The surface this antibody Fv covered in the models was a patchwork of strands, loops and a little helix on a Rieske domain-containing protein from Bradymonadales. Every structure and every mutation's effect below was computed, not measured.

Target sequence: MAGPVVDAVRFVDVAGVDEVVEGEGKIVFVGARRLALFRDGEDVHCIENRCPHAGGFLGLGRVEGCQVRCPRHDWAFDFTTGDCLSDPRYDVRRYPVRVEGGRVLVGVAE

Starting Fv: VH: EVQLVESGGGLVQPGGSLRLSCAASGFTLDRDWIHWVRQAPGKGLEWVGLITPHAGGTIYDPKFQDRATISADNSKNTAYLQMNSLRAEDTAVYYCARVYEDLLGYWGQGTLVTVSS VL: DIQMTQSPSSLSASVGDRVTITCRASRDIKNFLNWYQQKPGKAPKVLIYYANRLLEGVPSRFSGSGSGTDYTLTISSLQPEDFATYYCLQDFDSPYTFGQGTKVEIK

Computed backbone of the complex, before any changes:
């Protein structure tokens, strides 16, 4: 049921941990790639930023608990698992996250 | 190595229809988003719409939504733009562009559509 | 729809000049603003994304700035190969919209 996970080959510093605020997403970049960070207590999660249905930005979506709703069609995604709750054919990729020294690092494939 | 090749342009009468093709090579279409952008001769760029080929989701500029259909055939690694009810103002070079790292980074050469009586 | 107003529509400049082109969005686009260069008969190519991030391989004389609704492309010292038409594109919300373009011509 969980969405695909990117196999990390390197970790990239993308934000300060305090920049990732409970209850809202944060769009970050690795190169030109946009990713979305979400806070769940002390944990930070990273998923694809673009909703696979029609391209809405998940990092700008409405956050409720561990879910974010795409601003275009209100489709719901669990950002801790990558699952699309509206239609499982639209699960999003997850990216590994480490929080070290107050920084958020995201794992990407090269 | 990454290429997009548009085809299907040409002369069309007003009120007619046509289907443009965007054949992709050097990458698999189902992982990327394909946009259609057009440019009337001597004019600026105009976004038409996009498709997410793996999911089949489409978004259009509202001015085209009643008469444009964007589709994809993943088995042929090809995206399509169908336009109906063509008018003289639809005369343009039509580009397809691949989203790579969230940018319109790879563009085809364009195909010219001329709508005239 | 987000309207993008680009100015000037054209400009004439000499090699070595500093060139500034502006785009104004009808509402806040949160830095989702890209700059494109297009030469005659060619497809556009990306120079700058997310308002101020230079694409790899683009000369450092190109820079982007701005936030909110107001964005600027600057060419610090114009070179002969920079004579082209430049477009901004907002990719914050659909429909994605281009500015009308700025033609940079040799003086």
């Amino acid at each position: 049921m969980a969405g695909p996970v990117v196999d990390a080959v390197r970790f990239v510093d993308v934000a300060g941990v305090d920049e990732v605020v409970e209850g809202e997403g944060k769009i970050v970049f690795v190169g030109a790639r946009r990713l979305a960070l979400f806070r769940d207590g002390e944990d930070v999660h990273c998923i694809e930023n673009r909703c696979p249905h029609a391209g809405g930005f998940l990092g700008l979506g409405r956050v409720e608990g561990c879910q974010v709703r795409c601003p275009r069609h209100d489709w719901a995604f669990d950002f801790t698992t990558g699952d699309c709750l509206s239609d499982p054919r639209y699960d999003v990729r997850r990216y590994p996250v480490r929080v070290e020294g107050g920084r958020v690092l995201v794992g990407v494939a090269e | 190595e990454v290429q997009l090749v548009e085809s299907g342009g040409g002369l069309v009468q007003p009120g007619g229809s046509l289907r443009l093709s965007c054949a992709a090579s050097g990458f698999t279409l189902d992982r990327d988003w394909i946009h259609w952008v057009r440019q009337a001769p001597g004019k600026g760029l105009e976004w038409v719409g996009l498709i997410t080929p793996h999911a089949g989701g489409t978004i259009y500029d509202p001015k085209f939504q009643d008469r444009a259909t964007i589709s994809a055939d993943n088995s042929k690694n090809t995206a399509y733009l169908q336009m109906n009810s063509l008018r003289a103002e639809d005369t343009a070079v039509y580009y397809c562009a691949r989203v790579y790292e969230d940018l319109l980074g790879y563009w085809g050469q364009g195909t010219l559509v001329t709508v005239s009586s | 729809d987000i309207q993008m107003t680009q100015s000037p529509s054209s400009l004439s400049a000499s090699v070595g000049d500093r060139v500034t082109i502006t785009c104004r969005a009808s509402r806040d686009i949160k830095n989702f603003l890209n700059w494109y260069q297009q030469k005659p008969g060619k497809a556009p190519k990306v120079l700058i994304y997310y308002a101020n991030r230079l694409l790899e391989g683009v000369p450092s004389r190109f820079s982007g700035s701005g936030s909110g609704t107001d964005y600027t492309l600057t060419i610090s010292s114009l070179q002969p190969e920079d004579f082209a038409t430049y477009y901004c594109l907002q990719d914050f919300d659909s429909p994605y919209t281009f500015g009308q373009g700025t033609k940079v011509e040799i003086k």

HC and LC mark the antibody's heavy and light chains, each numbered sequentially rather than by an antibody scheme. Each variant was built on and compared with the baseline, the best design so far. The first baseline was the starting Fv, which had no reliable placement on the target.

The first variant paired Y to L at LC position 50 with Y to R at LC position 96. Verdict: a predicted loss. It removed aromatic rings from CDR-L2 and CDR-L3, but neither design docked convincingly, so contacts could not explain the drop.

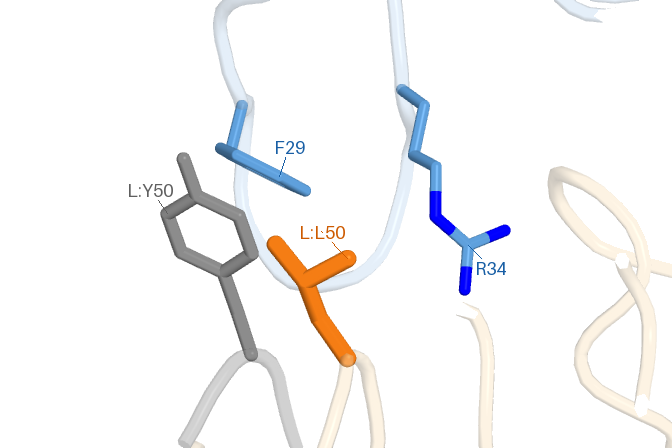
Y to L at LC position 50, old side chain in gray and new in orange, with target F29 and R34 in blue. Each close-up shows one of several predicted models, with close polar atoms joined by dashes; only those that persist from model to model count as bonds in the text.

Introducing T to D at HC position 52 and A to P at HC position 55 gave a large improvement in predicted binding. The Fv now took a definite pose, with HC P55 against target Y90 and HC D52 grazing target P52. Proline may have stiffened CDR-H2 while giving the tyrosine a nonpolar partner, though this variant could not divide the credit. Both mutations entered the baseline.

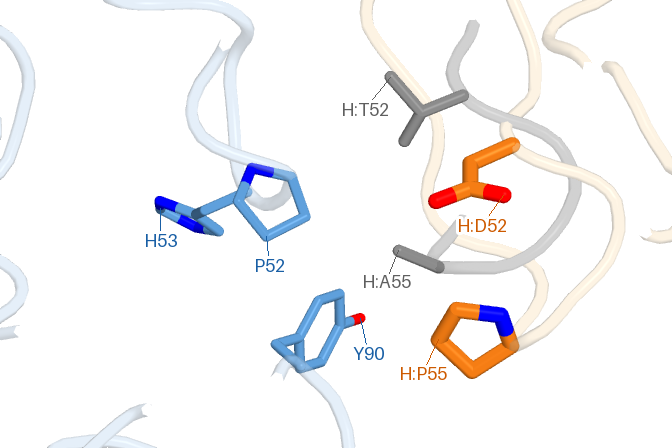
T to D at HC position 52 and A to P at HC position 55, with target P52, H53 and Y90.

Scoring P to A at HC position 55 with F to Y at LC position 92 suggested much poorer predicted binding. HC P55 had rested on target Y90, and LC F92 in CDR-L3 on target F57 and L60. Afterward, no dependable pose remained. A looser loop, a hydroxyl on a greasy patch, or both could have been responsible.

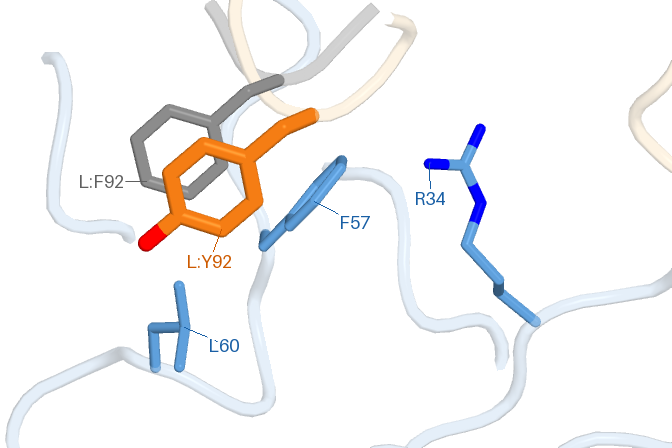
F to Y at LC position 92, with target R34, F57 and L60.

Next came R to I at LC position 53. Verdict: a large predicted loss. This CDR-L2 arginine had lain against target F29, and without it the docking became uncertain. A short, branched isoleucine probably could not match its reach toward the ring.

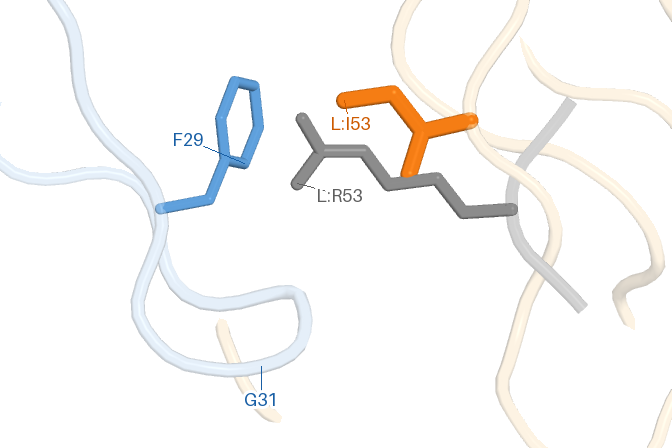
R to I at LC position 53, with target F29 and G31.

Introducing D to K at HC position 52 produced no real shift in predicted binding. Lysine sat more fully against target P52. HC P55 picked up target R89, HC D102 met target R33, and LC Y96 hydrogen-bonded to target R50, while HC W33 lost target G55. Either charge seemed tolerable here, and aspartate stayed.

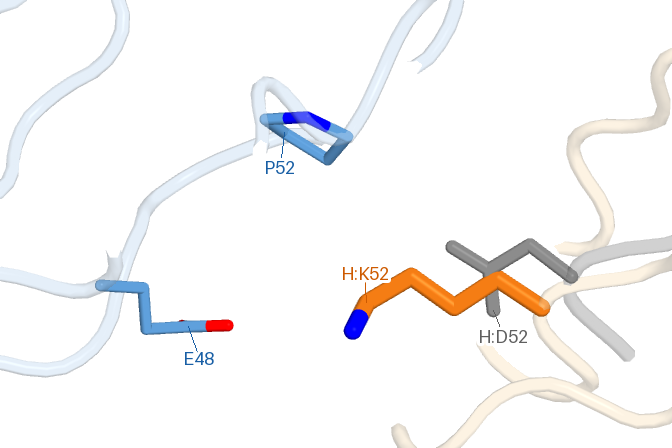
D to K at HC position 52, with target E48 and P52.

Scoring G to E at HC position 56 with K to L at LC position 30 suggested essentially unchanged binding in the model. The CDR-H2 position made no persistent contact as either residue, and the CDR-L1 position only brushed target L60 before and after. The baseline stood.

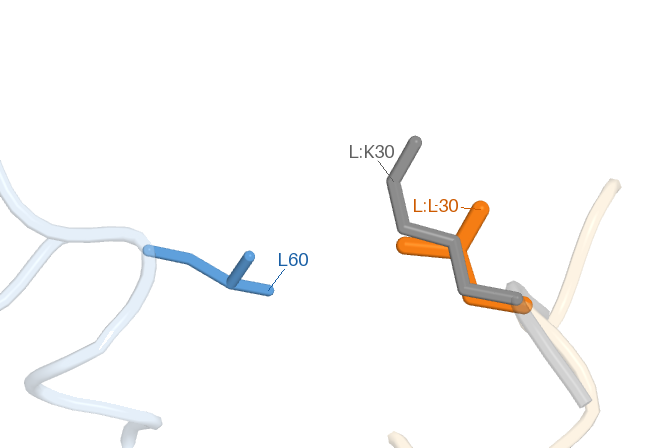
K to L at LC position 30, with target L60.

K to L at LC position 30 was then scored alone. Verdict: a predicted gain, and it joined the baseline. Leucine may have suited the nonpolar target L60 better than lysine did, but the contact remained marginal and explained little. The comparison also implied that HC E56 had cancelled the benefit in the previous variant.

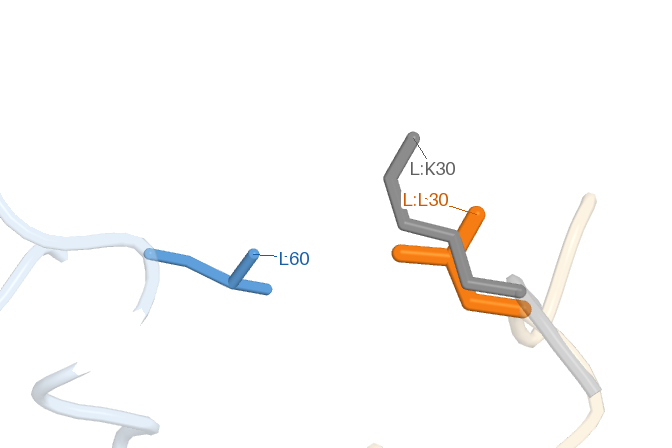
K to L at LC position 30, shown beside target L60.

Introducing P to E at HC position 55 brought a steep decline in predicted binding. In this baseline, proline contacted target R89 and Y90, whereas glutamate kept only Y90. An acid near an arginine might look attractive, but no salt bridge appeared. Proline's shape or backbone restraint likely mattered more.

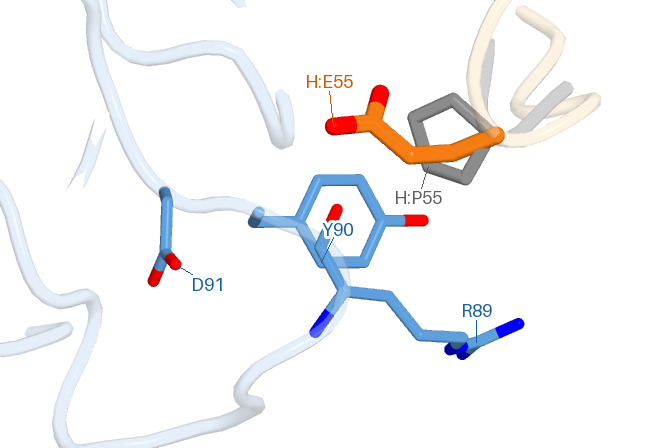
P to E at HC position 55, with target R89, Y90 and D91.

Scoring W to Q at HC position 33 with D to S at LC position 91 pointed to far poorer predicted binding. The CDR-H1 tryptophan had spread across target R50, P52 and G55, and the CDR-L3 aspartate had formed a salt bridge with target R34. With both the broad ring and the charge gone, the Fv could not be placed reliably. Either loss might have done the damage.

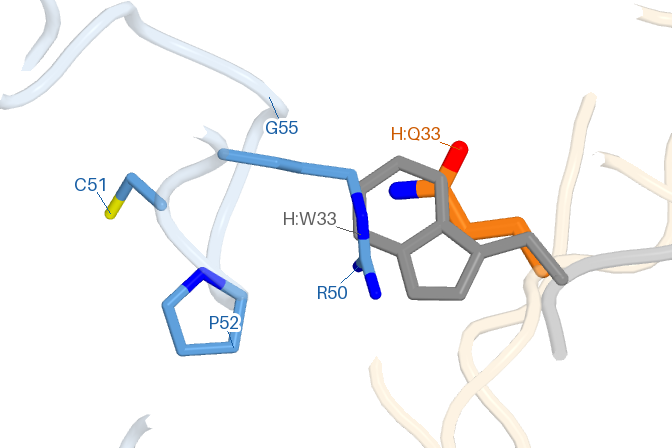
W to Q at HC position 33, with target R50, C51, P52 and G55.

R to I at LC position 53 came up again, now on the baseline carrying LC L30. Verdict: a predicted loss. The Fv kept a pose this time, but isoleucine lost arginine's contact with target F29 and found no lasting replacement. That supported the idea that reach mattered here.

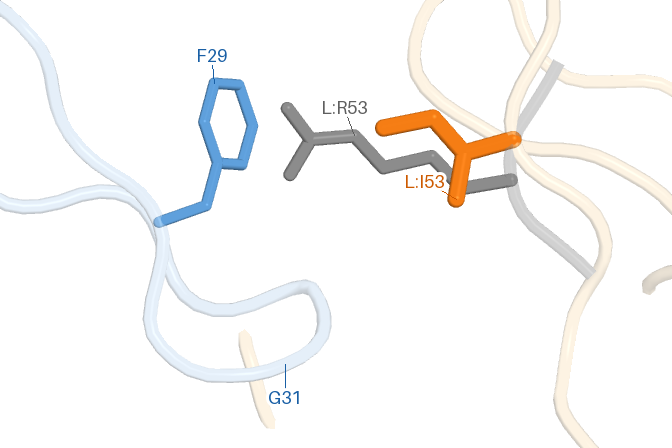
R to I at LC position 53, shown beside target F29 and G31.

Introducing P to E at HC position 55 together with Y to F at LC position 50 gave a sharp fall in predicted binding. HC E55 still lay against target R89 and Y90, and LC F50 still met target F29, so the contacts offered no explanation. Since the glutamate had already been very costly alone, it was the likelier cause, and the value of the tyrosine's hydroxyl remained unknown.

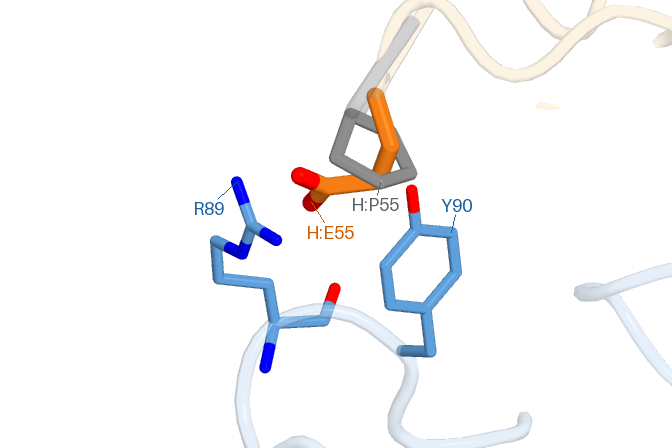
P to E at HC position 55, with target R89 and Y90.

Scoring F to L at LC position 32 suggested much weaker binding in the model. This CDR-L1 phenylalanine had nestled among target I27, F29, R34 and F57. Leucine held on to R34 and F57 but let go of I27 and F29, and a new contact between HC R31 and target P4 did not compensate. Being nonpolar was apparently not enough, as the site seemed to need the width of a ring.

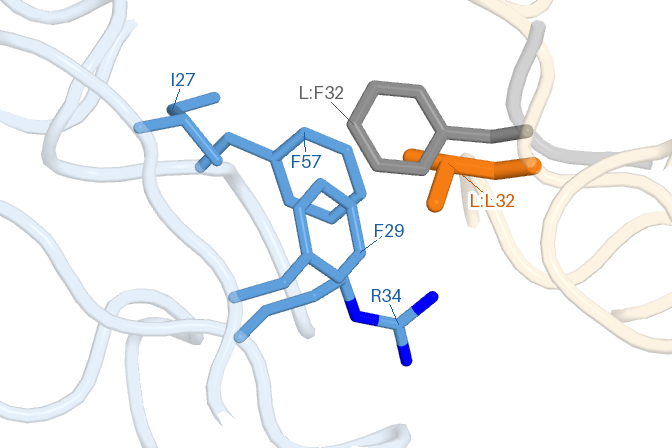
F to L at LC position 32, with target I27, F29, R34 and F57.

The next variant carried Y to L at LC position 96. Verdict: a predicted loss. The tyrosine had only skimmed target R50 and G55, and leucine touched nothing consistently, although HC E101 gained a hydrogen bond to the backbone of target A32. Even a light contact may have been useful, or the ring may have supported neighbouring loops.

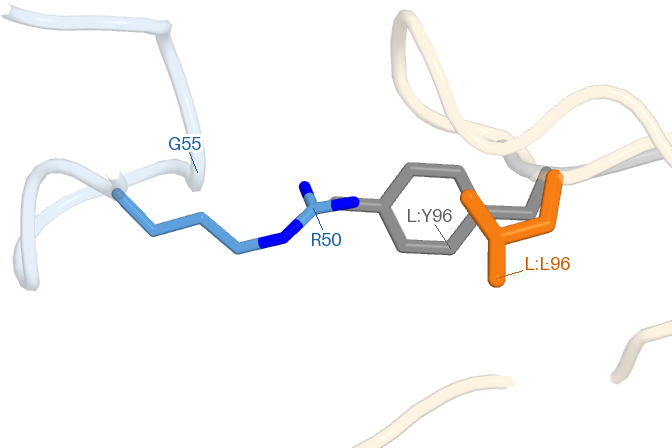
Y to L at LC position 96, with target R50 and G55.

Introducing V to D at HC position 99 yielded an improvement in predicted binding. Valine in CDR-H3 had hardly reached target R50, whereas aspartate formed a salt bridge with it. Nearby, HC E101 gained a salt bridge with target R33 and left target A32, while HC D102 lost its salt bridge with target R34. Giving R50 an oppositely charged partner plausibly drove the net gain, and HC D99 went into the baseline.

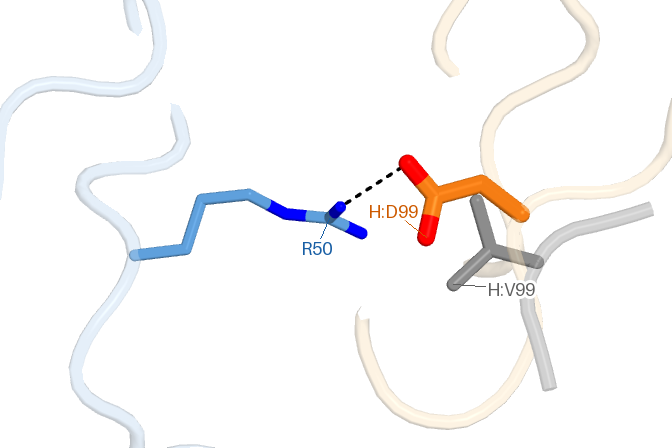
V to D at HC position 99, with target R50.

Scoring D to W at HC position 99 with E to T at HC position 101 suggested about the same predicted binding. Both positions gave up their salt bridges, but tryptophan lay against target R50, and threonine stayed on target R33 while adding a hydrogen bond between their backbones. LC Y49 lost its hydrogen bond to the backbone of target G31. The new interactions may have roughly repaid the lost ones, and neither mutation was kept.

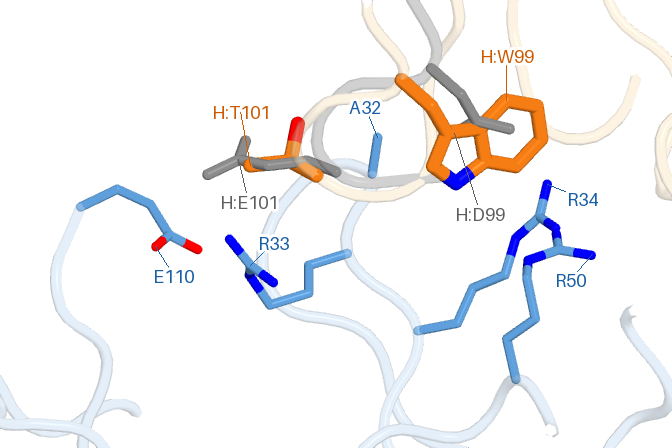
D to W at HC position 99 and E to T at HC position 101, with target A32, R33, R34 and R50.

N to D at LC position 34 was scored next. Verdict: neutral in the prediction. Neither side chain engaged the target steadily, so the added charge presumably had nothing there to pair with. Asparagine stayed.

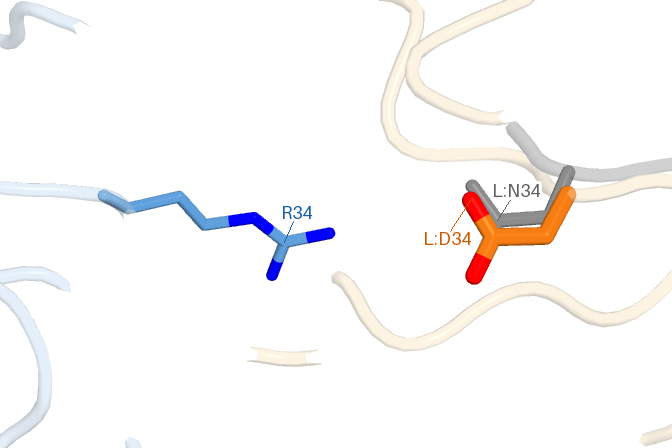
N to D at LC position 34, with target R34.

The best design overall combined T to D at HC position 52, A to P at HC position 55, V to D at HC position 99 and K to L at LC position 30. It was predicted to bind far better than the starting Fv, with a confidently modelled interface.

Final Fv: VH: EVQLVESGGGLVQPGGSLRLSCAASGFTLDRDWIHWVRQAPGKGLEWVGLIDPHPGGTIYDPKFQDRATISADNSKNTAYLQMNSLRAEDTAVYYCARDYEDLLGYWGQGTLVTVSS VL: DIQMTQSPSSLSASVGDRVTITCRASRDILNFLNWYQQKPGKAPKVLIYYANRLLEGVPSRFSGSGSGTDYTLTISSLQPEDFATYYCLQDFDSPYTFGQGTKVEIK

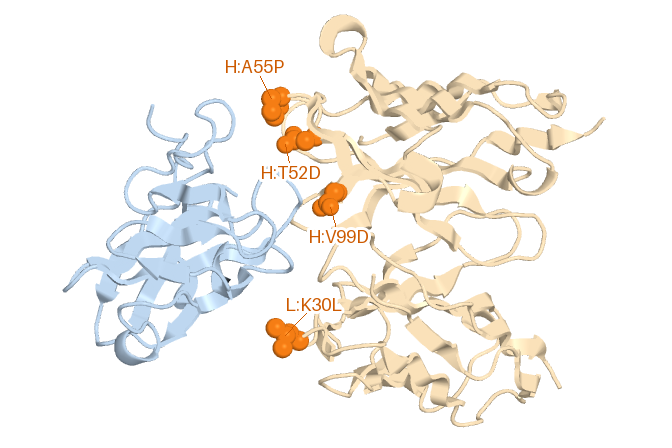
The whole final complex, target in pale blue and Fv in pale orange, with the side chains that differ from the start as orange spheres.

The predictions favored a binder that met the target's arginines with acids: HC D99 and D102 at target R50, HC E101 at target R33, LC D91 at target R34 and LC D93 at target R72. Charge was not the only option, since tryptophan and threonine together did about as well at HC positions 99 and 101.

On the nonpolar patch formed by target F29, F57 and L60, they favored the rings of LC F32, Y50 and F92, the long side chain of LC R53, and leucine at LC position 30 on the rim. Across the target's loops, HC W33 and LC Y96 supplied aromatic bulk near target R50 and G55, and the rigid HC P55 sat on target Y90, while HC position 52 accepted either aspartate or lysine. The changes to avoid, going by the models, were trading interface rings for leucine, shortening LC R53 to isoleucine and replacing HC P55. Acids that found no salt bridge, as at HC position 56 and LC position 34, brought no predicted benefit.